# Reshaping a nanobody against a ferredoxin-type protein

The target is a small 4Fe-4S ferredoxin-type domain-containing protein from Actinomycetota. The site is mostly loops, with a little helix and strand, and the binder is a 116-residue nanobody. All structures and binding outcomes here are computed, not measured.

Target sequence: MRVFAVTGDCAGCGACLRTCPERAIRPAPRGSPAPLVVLEDRCTGCAECAEVCPVVACVQVEEGEERD

Starting nanobody: QVQLQESGGGLVQPGGSLRLSCAASGDISELLLEGWYRQSPGKQRELVATIFWDGRRYHVYSVKGRFTISRENAKNAWYLQMNSLKPEDTGVYYCHAIDDDLRESWGQGTQVTVSS

Predicted starting complex, target first:
Amino acid sequence: MRVFAVTGDCAGCGACLRTCPERAIRPAPRGSPAPLVVLEDRCTGCAECAEVCPVVACVQVEEGEERD
Amino acid sequence: QVQLQESGGGLVQPGGSLRLSCAASGDISELLLEGWYRQSPGKQRELVATIFWDGRRYHVYSVKGRFTISRENAKNAWYLQMNSLKPEDTGVYYCHAIDDDLRESWGQGTQVTVSS
């Protein structure tokens, strides 16, 4: 399933936060390589965040190696 | 929501320096990030620099090495030190913040003019 992620290239502009229809983008845990995290269970894969990001910090990823 | 007020703008010659300050009405230690934007005449407001809750900083390429964002949590303020100013840096500078509920706050703007 297609989902998106925020990378460490993030500039902190807030454009992705404003555009995400599911409000899936949250502050990342301390120690994360990026300042923001996308909640995969809310992400629909619409790609709006990637389209608005001025520094290409919102990228498509595959749903990870999810295991319980 | 915090309320923001800029200060420190002015007229300066090319090569000069200015230090902008943003004062916040509330505790900034709970903000996700703080930043500075600028708007030149006839152009859209653009990001200049950001400082994140964990202290990570970002500066846009055109100001990297010349501008430095910093923060003083104890004073509920953050700053933009601007060195080696160029005429293209002219514009209205706005401070910006995003809180832990992802609400945004903006200042009213302070004019910076770089002209010989």

Numbering is sequential along each chain, with no antibody scheme. On the target, the starting design covers the loop from Ala11 to Cys13, helical Leu17 and Arg18, and parts of the stretch from Arg23 to Pro35.

Each mutant is built on and compared with the working design, the best so far. Changed residues are always the nanobody's.

## Asp100Asn + Leu102Arg

In CDR3, Asp100 makes a backbone hydrogen bond with target Arg26, and Leu102 rests on target Leu17. In the modelled complex, the mutant binds about as favorably as the working design, which stays.

Asn100 loses the bond. Arg102 keeps Leu17, reaches target Arg23 and hydrogen-bonds to the target's Ile25 backbone, but brings positive charge near Arg26. Gains and costs may cancel.

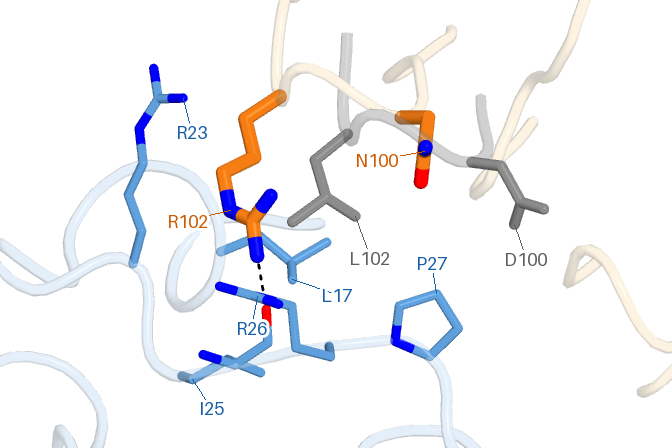
Leu102Arg and Asp100Asn near target Leu17, Arg23, Ile25 and Arg26, with old side chains gray, new ones orange and target residues blue. Dashes in these pictures mark polar contacts in a single prediction; some don't hold up in repeat predictions, and the text doesn't count them.

## Leu32Gly + Leu102Gln

Leu32, in CDR1, lies against target Pro27, while Leu102 covers target Leu17. The predicted consequence is a loss of binding.

No reliable pose emerges. Glycine has no side chain and glutamine is polar, so lost hydrophobic contact is a plausible cause.

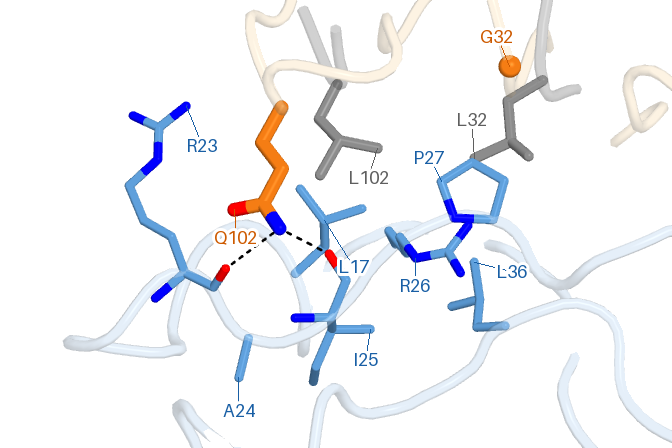
Leu32Gly and Leu102Gln with target Leu17, Arg26 and Pro27.

## Leu32Met + Leu33Met

These CDR1 leucines touch target Pro27 and Gly12, respectively. The computed result is near parity, and the working design stays.

Both contacts survive, and Met33 also reaches target Leu36. Methionine seems to do much the same nonpolar job here.

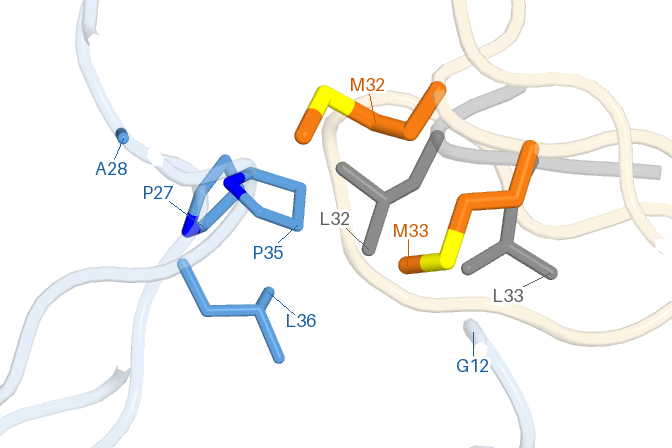
Leu32Met and Leu33Met beside target Gly12, Pro27 and Leu36.

## Leu32Phe + Trp53Tyr

Leu32 meets target Pro27, and Trp53, in CDR2, lies along target Pro29 and Arg30. The model says these changes likely enhance binding, and the mutant becomes the working design.

Phe32 spreads over target Pro27, Pro35 and Leu36. Tyr53 hydrogen-bonds to the target's Ala28 backbone and makes a backbone hydrogen bond with Arg30. Aromatic rings sit well against prolines, and tyrosine offers a hydroxyl, so either change could be responsible.

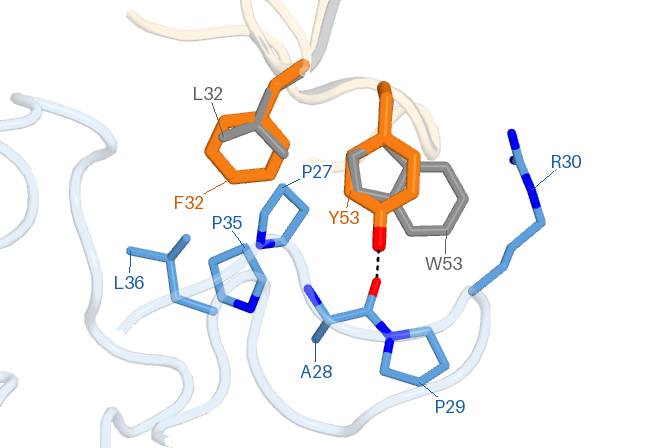
Leu32Phe and Trp53Tyr among target Pro27, Ala28, Arg30, Pro35 and Leu36.

## Phe32Ser + Tyr58Leu

Phe32 covers the target's Pro27, Pro35 and Leu36, and Tyr58, in CDR2, touches target Ala11. Predicted binding is much weaker.

The model cannot place this mutant with confidence. Both rings are gone, and serine is probably too small and polar for the hydrophobic patch.

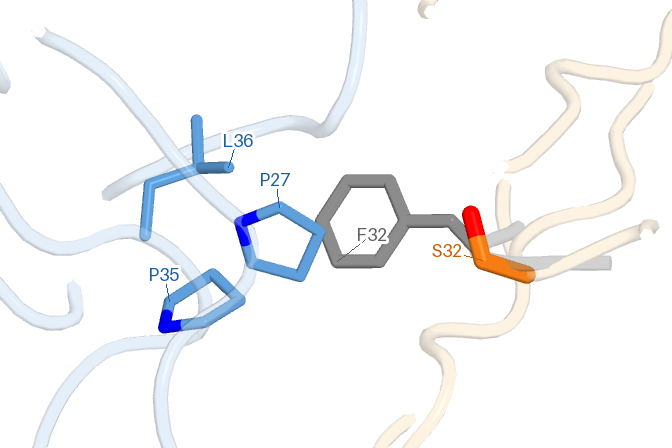
Phe32Ser laid onto the earlier pose, with target Pro27, Pro35 and Leu36.

## Ile98Trp + Glu104Gln

In CDR3, Ile98 only grazes target Gly14 and Leu17, while Glu104 forms a salt bridge with target Arg18. The modelled grip tightens, and both changes are carried forward.

Trp98 lies against Leu17 and Arg18, and Gln104 has no lasting contact. The pose shifts: Phe32 trades Pro35 and Leu36 for Leu17, and nanobody Thr50 engages target Gly12 and Cys13. A broad indole suits both leucine and arginine and may outweigh the lost salt bridge, though neither change is tested alone.

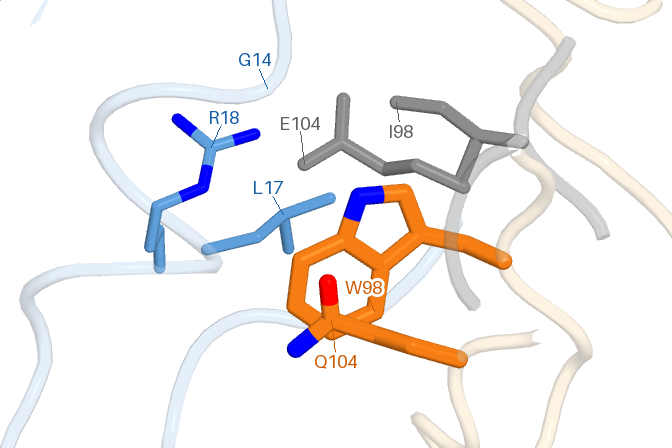
Ile98Trp and Glu104Gln by target Gly14, Leu17 and Arg18.

## Glu30Lys + Leu33Met

Glu30, in CDR1, makes no stable contact, and Leu33 now just brushes target Gly12, Cys13, Gly14 and Leu17. The modelled mutant binds less favorably than the working design.

Lys30 stays clear of the target, and Met33 settles on Gly12 and Leu17. Elsewhere, contacts rearrange, and nanobody Arg56 loses a hydrogen bond to the target's Cys10 backbone. The contacts give no clear explanation, although lysine might be unwelcome near an arginine-rich site.

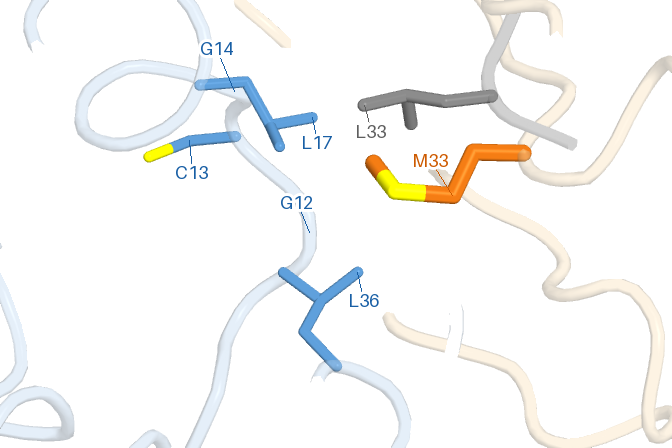
Leu33Met near target Gly12, Cys13, Gly14 and Leu17.

## Tyr58Val + Trp98Gln

Tyr58 now spans target Ala11, Cys13 and Pro54, and Trp98 covers target Leu17 and Arg18. The predicted consequence is a large loss.

The nanobody adopts a different pose, with Val58 on target Ala11 and Val55 and Gln98 scarcely reaching target Gly12. Removing both rings probably takes away support for the earlier orientation.

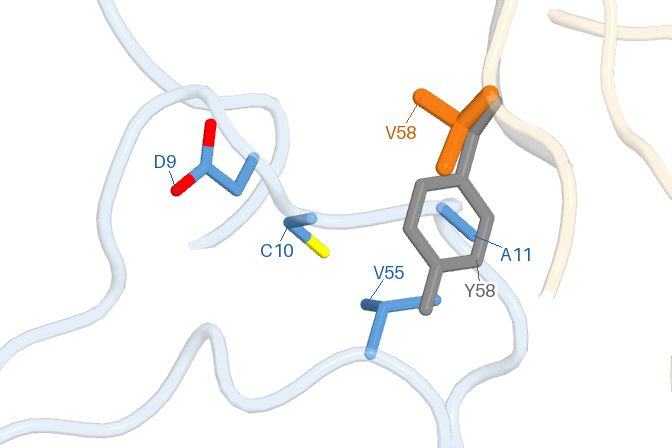
Tyr58Val with the old binder laid onto the new pose, near target Cys10, Ala11 and Val55.

## Leu33Pro + Arg57Gly

Leu33 skims the target's Gly12 to Gly14 and Leu17, and Arg57, in CDR2, lightly touches target Ala11. The computed result falls far below the working design.

No dependable pose is found. Such light contacts hardly explain this; proline's rigidity or glycine's flexibility may instead disturb the nanobody's backbone.

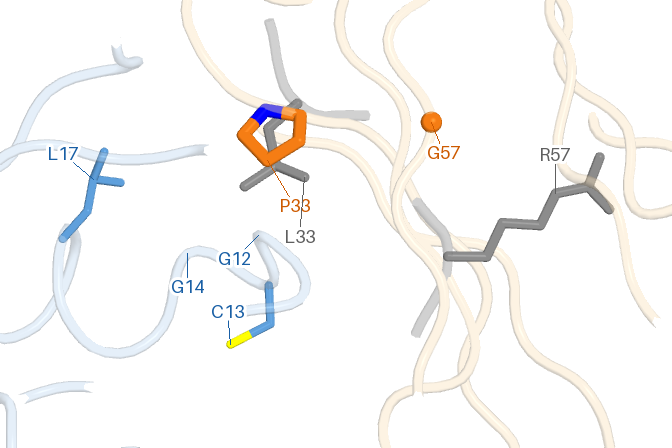
Leu33Pro and Arg57Gly, with target Gly12, Cys13, Gly14 and Leu17.

## Arg57Val + Tyr58Leu

Arg57 sits at the edge of target Ala11, while Tyr58 covers Ala11, Cys13 and Pro54. According to the model, these changes likely diminish binding sharply.

The docking becomes uncertain. Leucine may be unable to span the surface that tyrosine covers, though losing Arg57 could also matter.

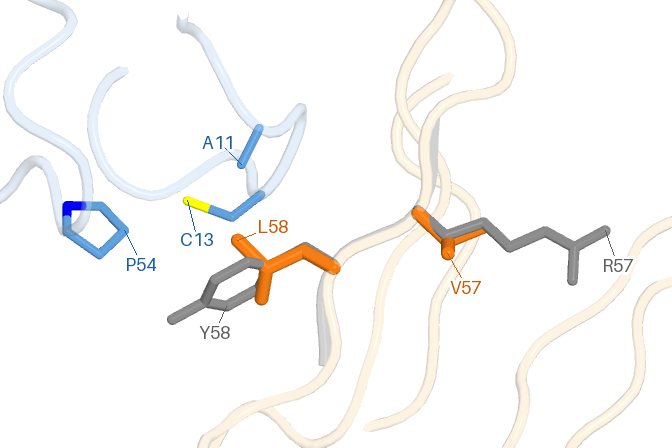
Arg57Val and Tyr58Leu laid onto the earlier pose, beside target Ala11, Cys13 and Pro54.

## Phe32Tyr + Tyr53Leu

Phe32 contacts target Leu17 and Pro27. Tyr53 hydrogen-bonds to the target's Ala28 backbone and leans on Arg30. Binding is predicted to be far weaker.

No convincing complex forms. Leu53 has neither ring nor hydroxyl, while Tyr32 may push a polar group into a nonpolar contact.

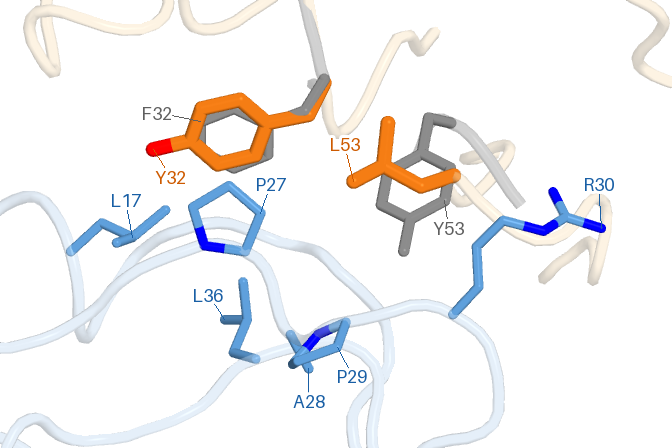
Phe32Tyr and Tyr53Leu near target Leu17, Pro27, Ala28 and Arg30.

## Thr50Trp + Tyr58Arg

Thr50, in CDR2, hydrogen-bonds to the target's Gly12 backbone and touches Cys13, while Tyr58 lies over Ala11, Cys13 and Pro54. The modelled grip loosens greatly.

The pose is unresolved. Tryptophan is probably too bulky this close to the target's backbone, and arginine puts charge on a largely nonpolar patch.

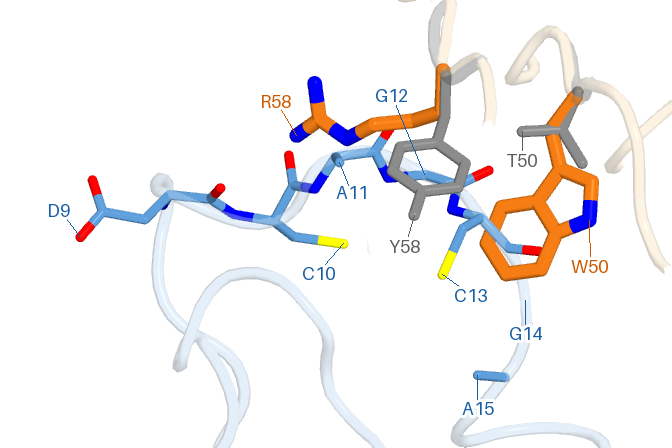
Thr50Trp and Tyr58Arg laid onto the earlier pose, along the target from Asp9 to Ala15.

## Tyr53Gly + Leu102Phe

Tyr53 engages target Ala28 and Arg30. Leu102 now lies against target Arg23 and Arg26, with a backbone hydrogen bond to Arg23. In the model, this mutant binds far less favorably.

It has no trustworthy pose. Glycine forfeits all of tyrosine's side-chain contacts, which could mask whatever phenylalanine does.

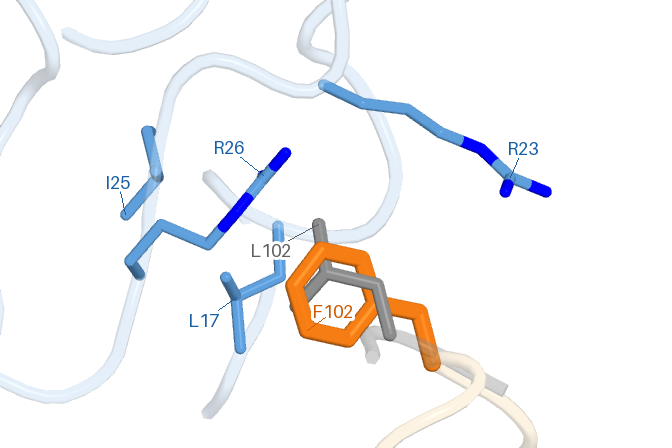
Leu102Phe beside target Leu17, Arg23, Ile25 and Arg26.

## Phe32Leu + Trp98Ile

Phe32 and Trp98 share target Leu17 and reach Pro27 and Arg18, respectively. Restoring their starting residues brings a large predicted loss.

The model settles on no clear arrangement. This supports a role for at least one ring. Since the starting design docks with Leu32 and Ile98, context also seems to matter: the Glu104 salt bridge, for example, is now absent.

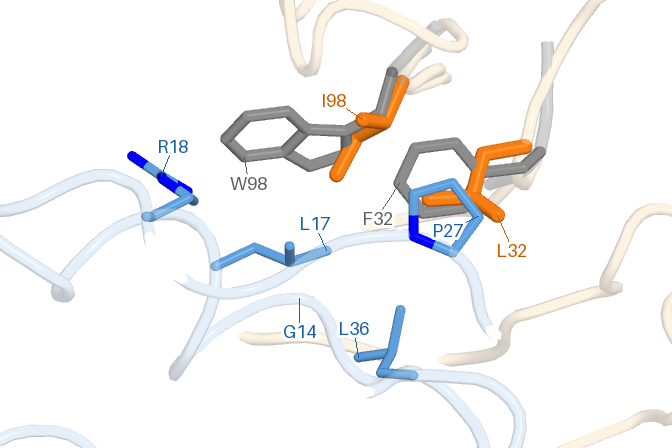
Phe32Leu and Trp98Ile around target Leu17, Arg18 and Pro27.

## Phe52Leu + Gly55Asp

In CDR2, Phe52 touches target Gly12, Pro35 and Leu36, while Gly55 has no regular contact. The computed result is a gain, and this mutant becomes the working design.

Leu52 keeps Gly12 and Pro35, and Asp55 stays off the target. Tyr53 now lies against target Pro27 and Pro35 and hydrogen-bonds to the Pro35 backbone. The smaller leucine may make room for this, or aspartate may alter the loop's shape.

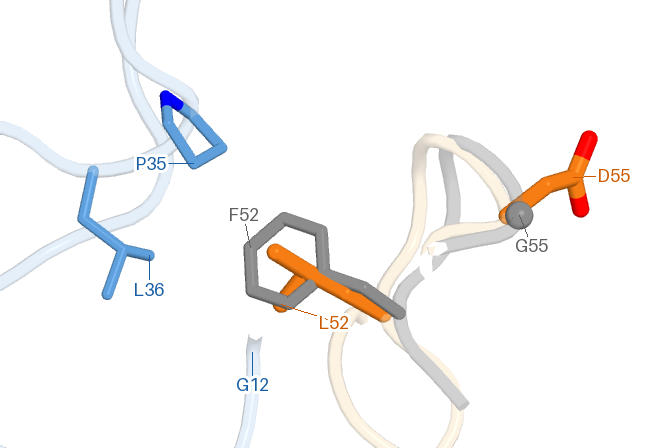
Phe52Leu and Gly55Asp, with target Gly12, Pro35 and Leu36.

## Tyr58Glu + Leu102Glu

Tyr58 covers target Ala11, Cys13 and Pro54, and Leu102 lies by target Arg23 and Arg26. The model suggests that these changes greatly diminish binding.

No credible pose remains. Glutamate might be expected to suit the arginines, but any benefit is probably outweighed by losing nonpolar contact at one or both positions.

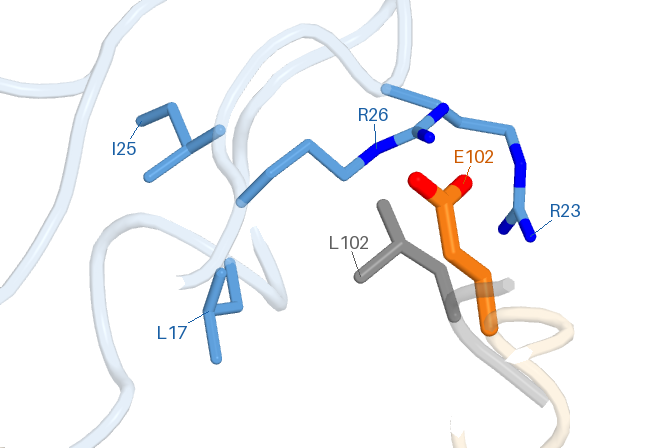
Leu102Glu laid onto the earlier pose, near target Arg23, Ile25 and Arg26.

## Thr50Ile + Gln104Tyr

Thr50 bonds to the target's Gly12 backbone and touches Cys13, while Gln104 has no persistent contact. Predicted binding is much weaker.

The nanobody's placement is uncertain. Isoleucine is larger than threonine and lacks its hydroxyl, a likely cause, though Tyr104 cannot be ruled out.

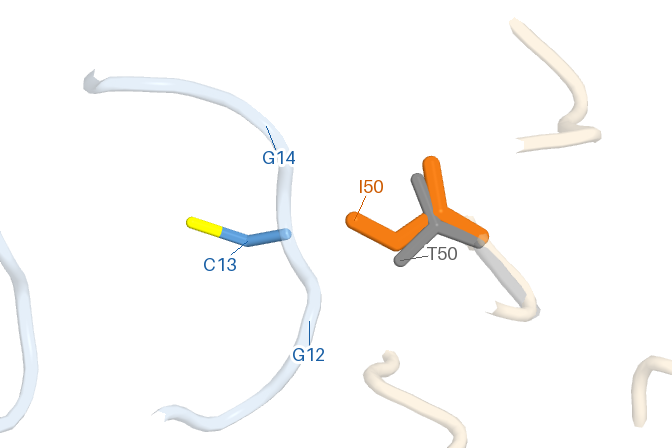
Thr50Ile laid onto the earlier pose, against target Gly12, Cys13 and Gly14.

## Phe32Pro + Leu102Asp

Phe32 bridges target Leu17 and Pro27, and Leu102 contacts target Arg23 and Arg26. The computed grip loosens drastically.

The model finds no firm pose. Proline removes the ring and constrains CDR1, while aspartate is probably too short and polar to cover the arginines' hydrocarbon stems.

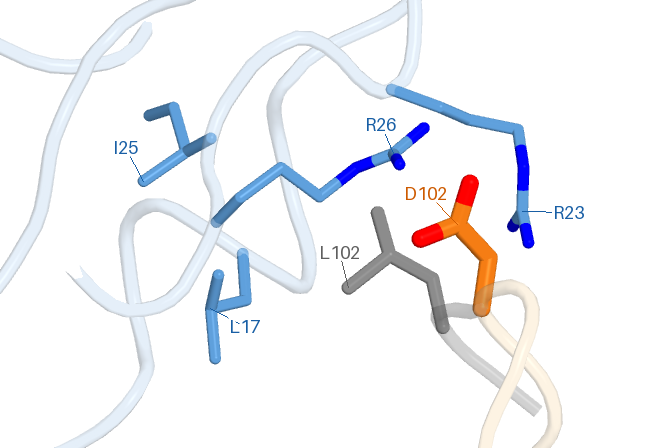
Leu102Asp laid onto the earlier pose, beside target Arg23, Ile25 and Arg26.

## The resulting design

The best design carries Leu32Phe + Phe52Leu + Trp53Tyr + Gly55Asp + Ile98Trp + Glu104Gln. It is predicted to bind far better than the start, although its modelled interface is only moderately confident.

Final nanobody: QVQLQESGGGLVQPGGSLRLSCAASGDISELFLEGWYRQSPGKQRELVATILYDDRRYHVYSVKGRFTISRENAKNAWYLQMNSLKPEDTGVYYCHAWDDDLRQSWGQGTQVTVSS

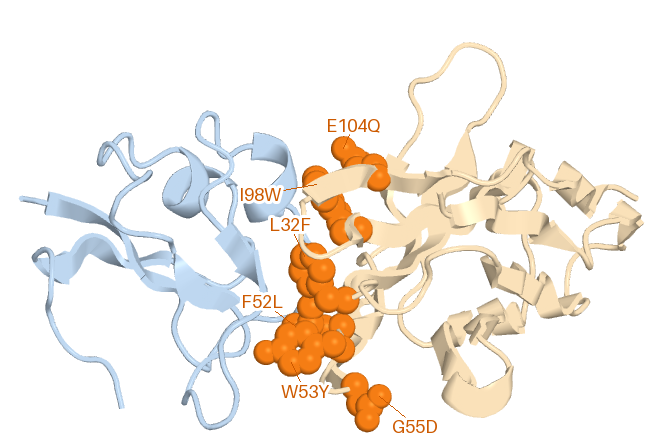
The whole final complex, with the target pale blue, the binder pale orange and side chains that differ from the start as orange spheres.

## What this target wants from a binder

The predictions favor aromatic side chains over the target's nonpolar surfaces: Phe32 on Leu17 and Pro27, Trp98 on Leu17 and Arg18, Tyr53 on Pro27 and Pro35, and Tyr58 on Ala11, Cys13 and Pro54. Every mutant replacing Tyr58 fares far worse in the model.

Near the target's Gly12, they favor modest size, with a small hydrogen-bonding Thr50 and a nonpolar Leu52. Nanobody Arg56 adds hydrogen bonds to the target's Gly8 and Cys10 backbone, and framework Tyr37 bonds to target Arg18. Leu102 suits the flanks of target Arg23 and Arg26, whereas neither mutant with an acid there is predicted to benefit.

The predictions argue against removing those rings, enlarging position 50, or putting proline at position 32 or 33 and glycine at 32, 53 or 57. Because all changes come in pairs, each single-position preference remains an inference.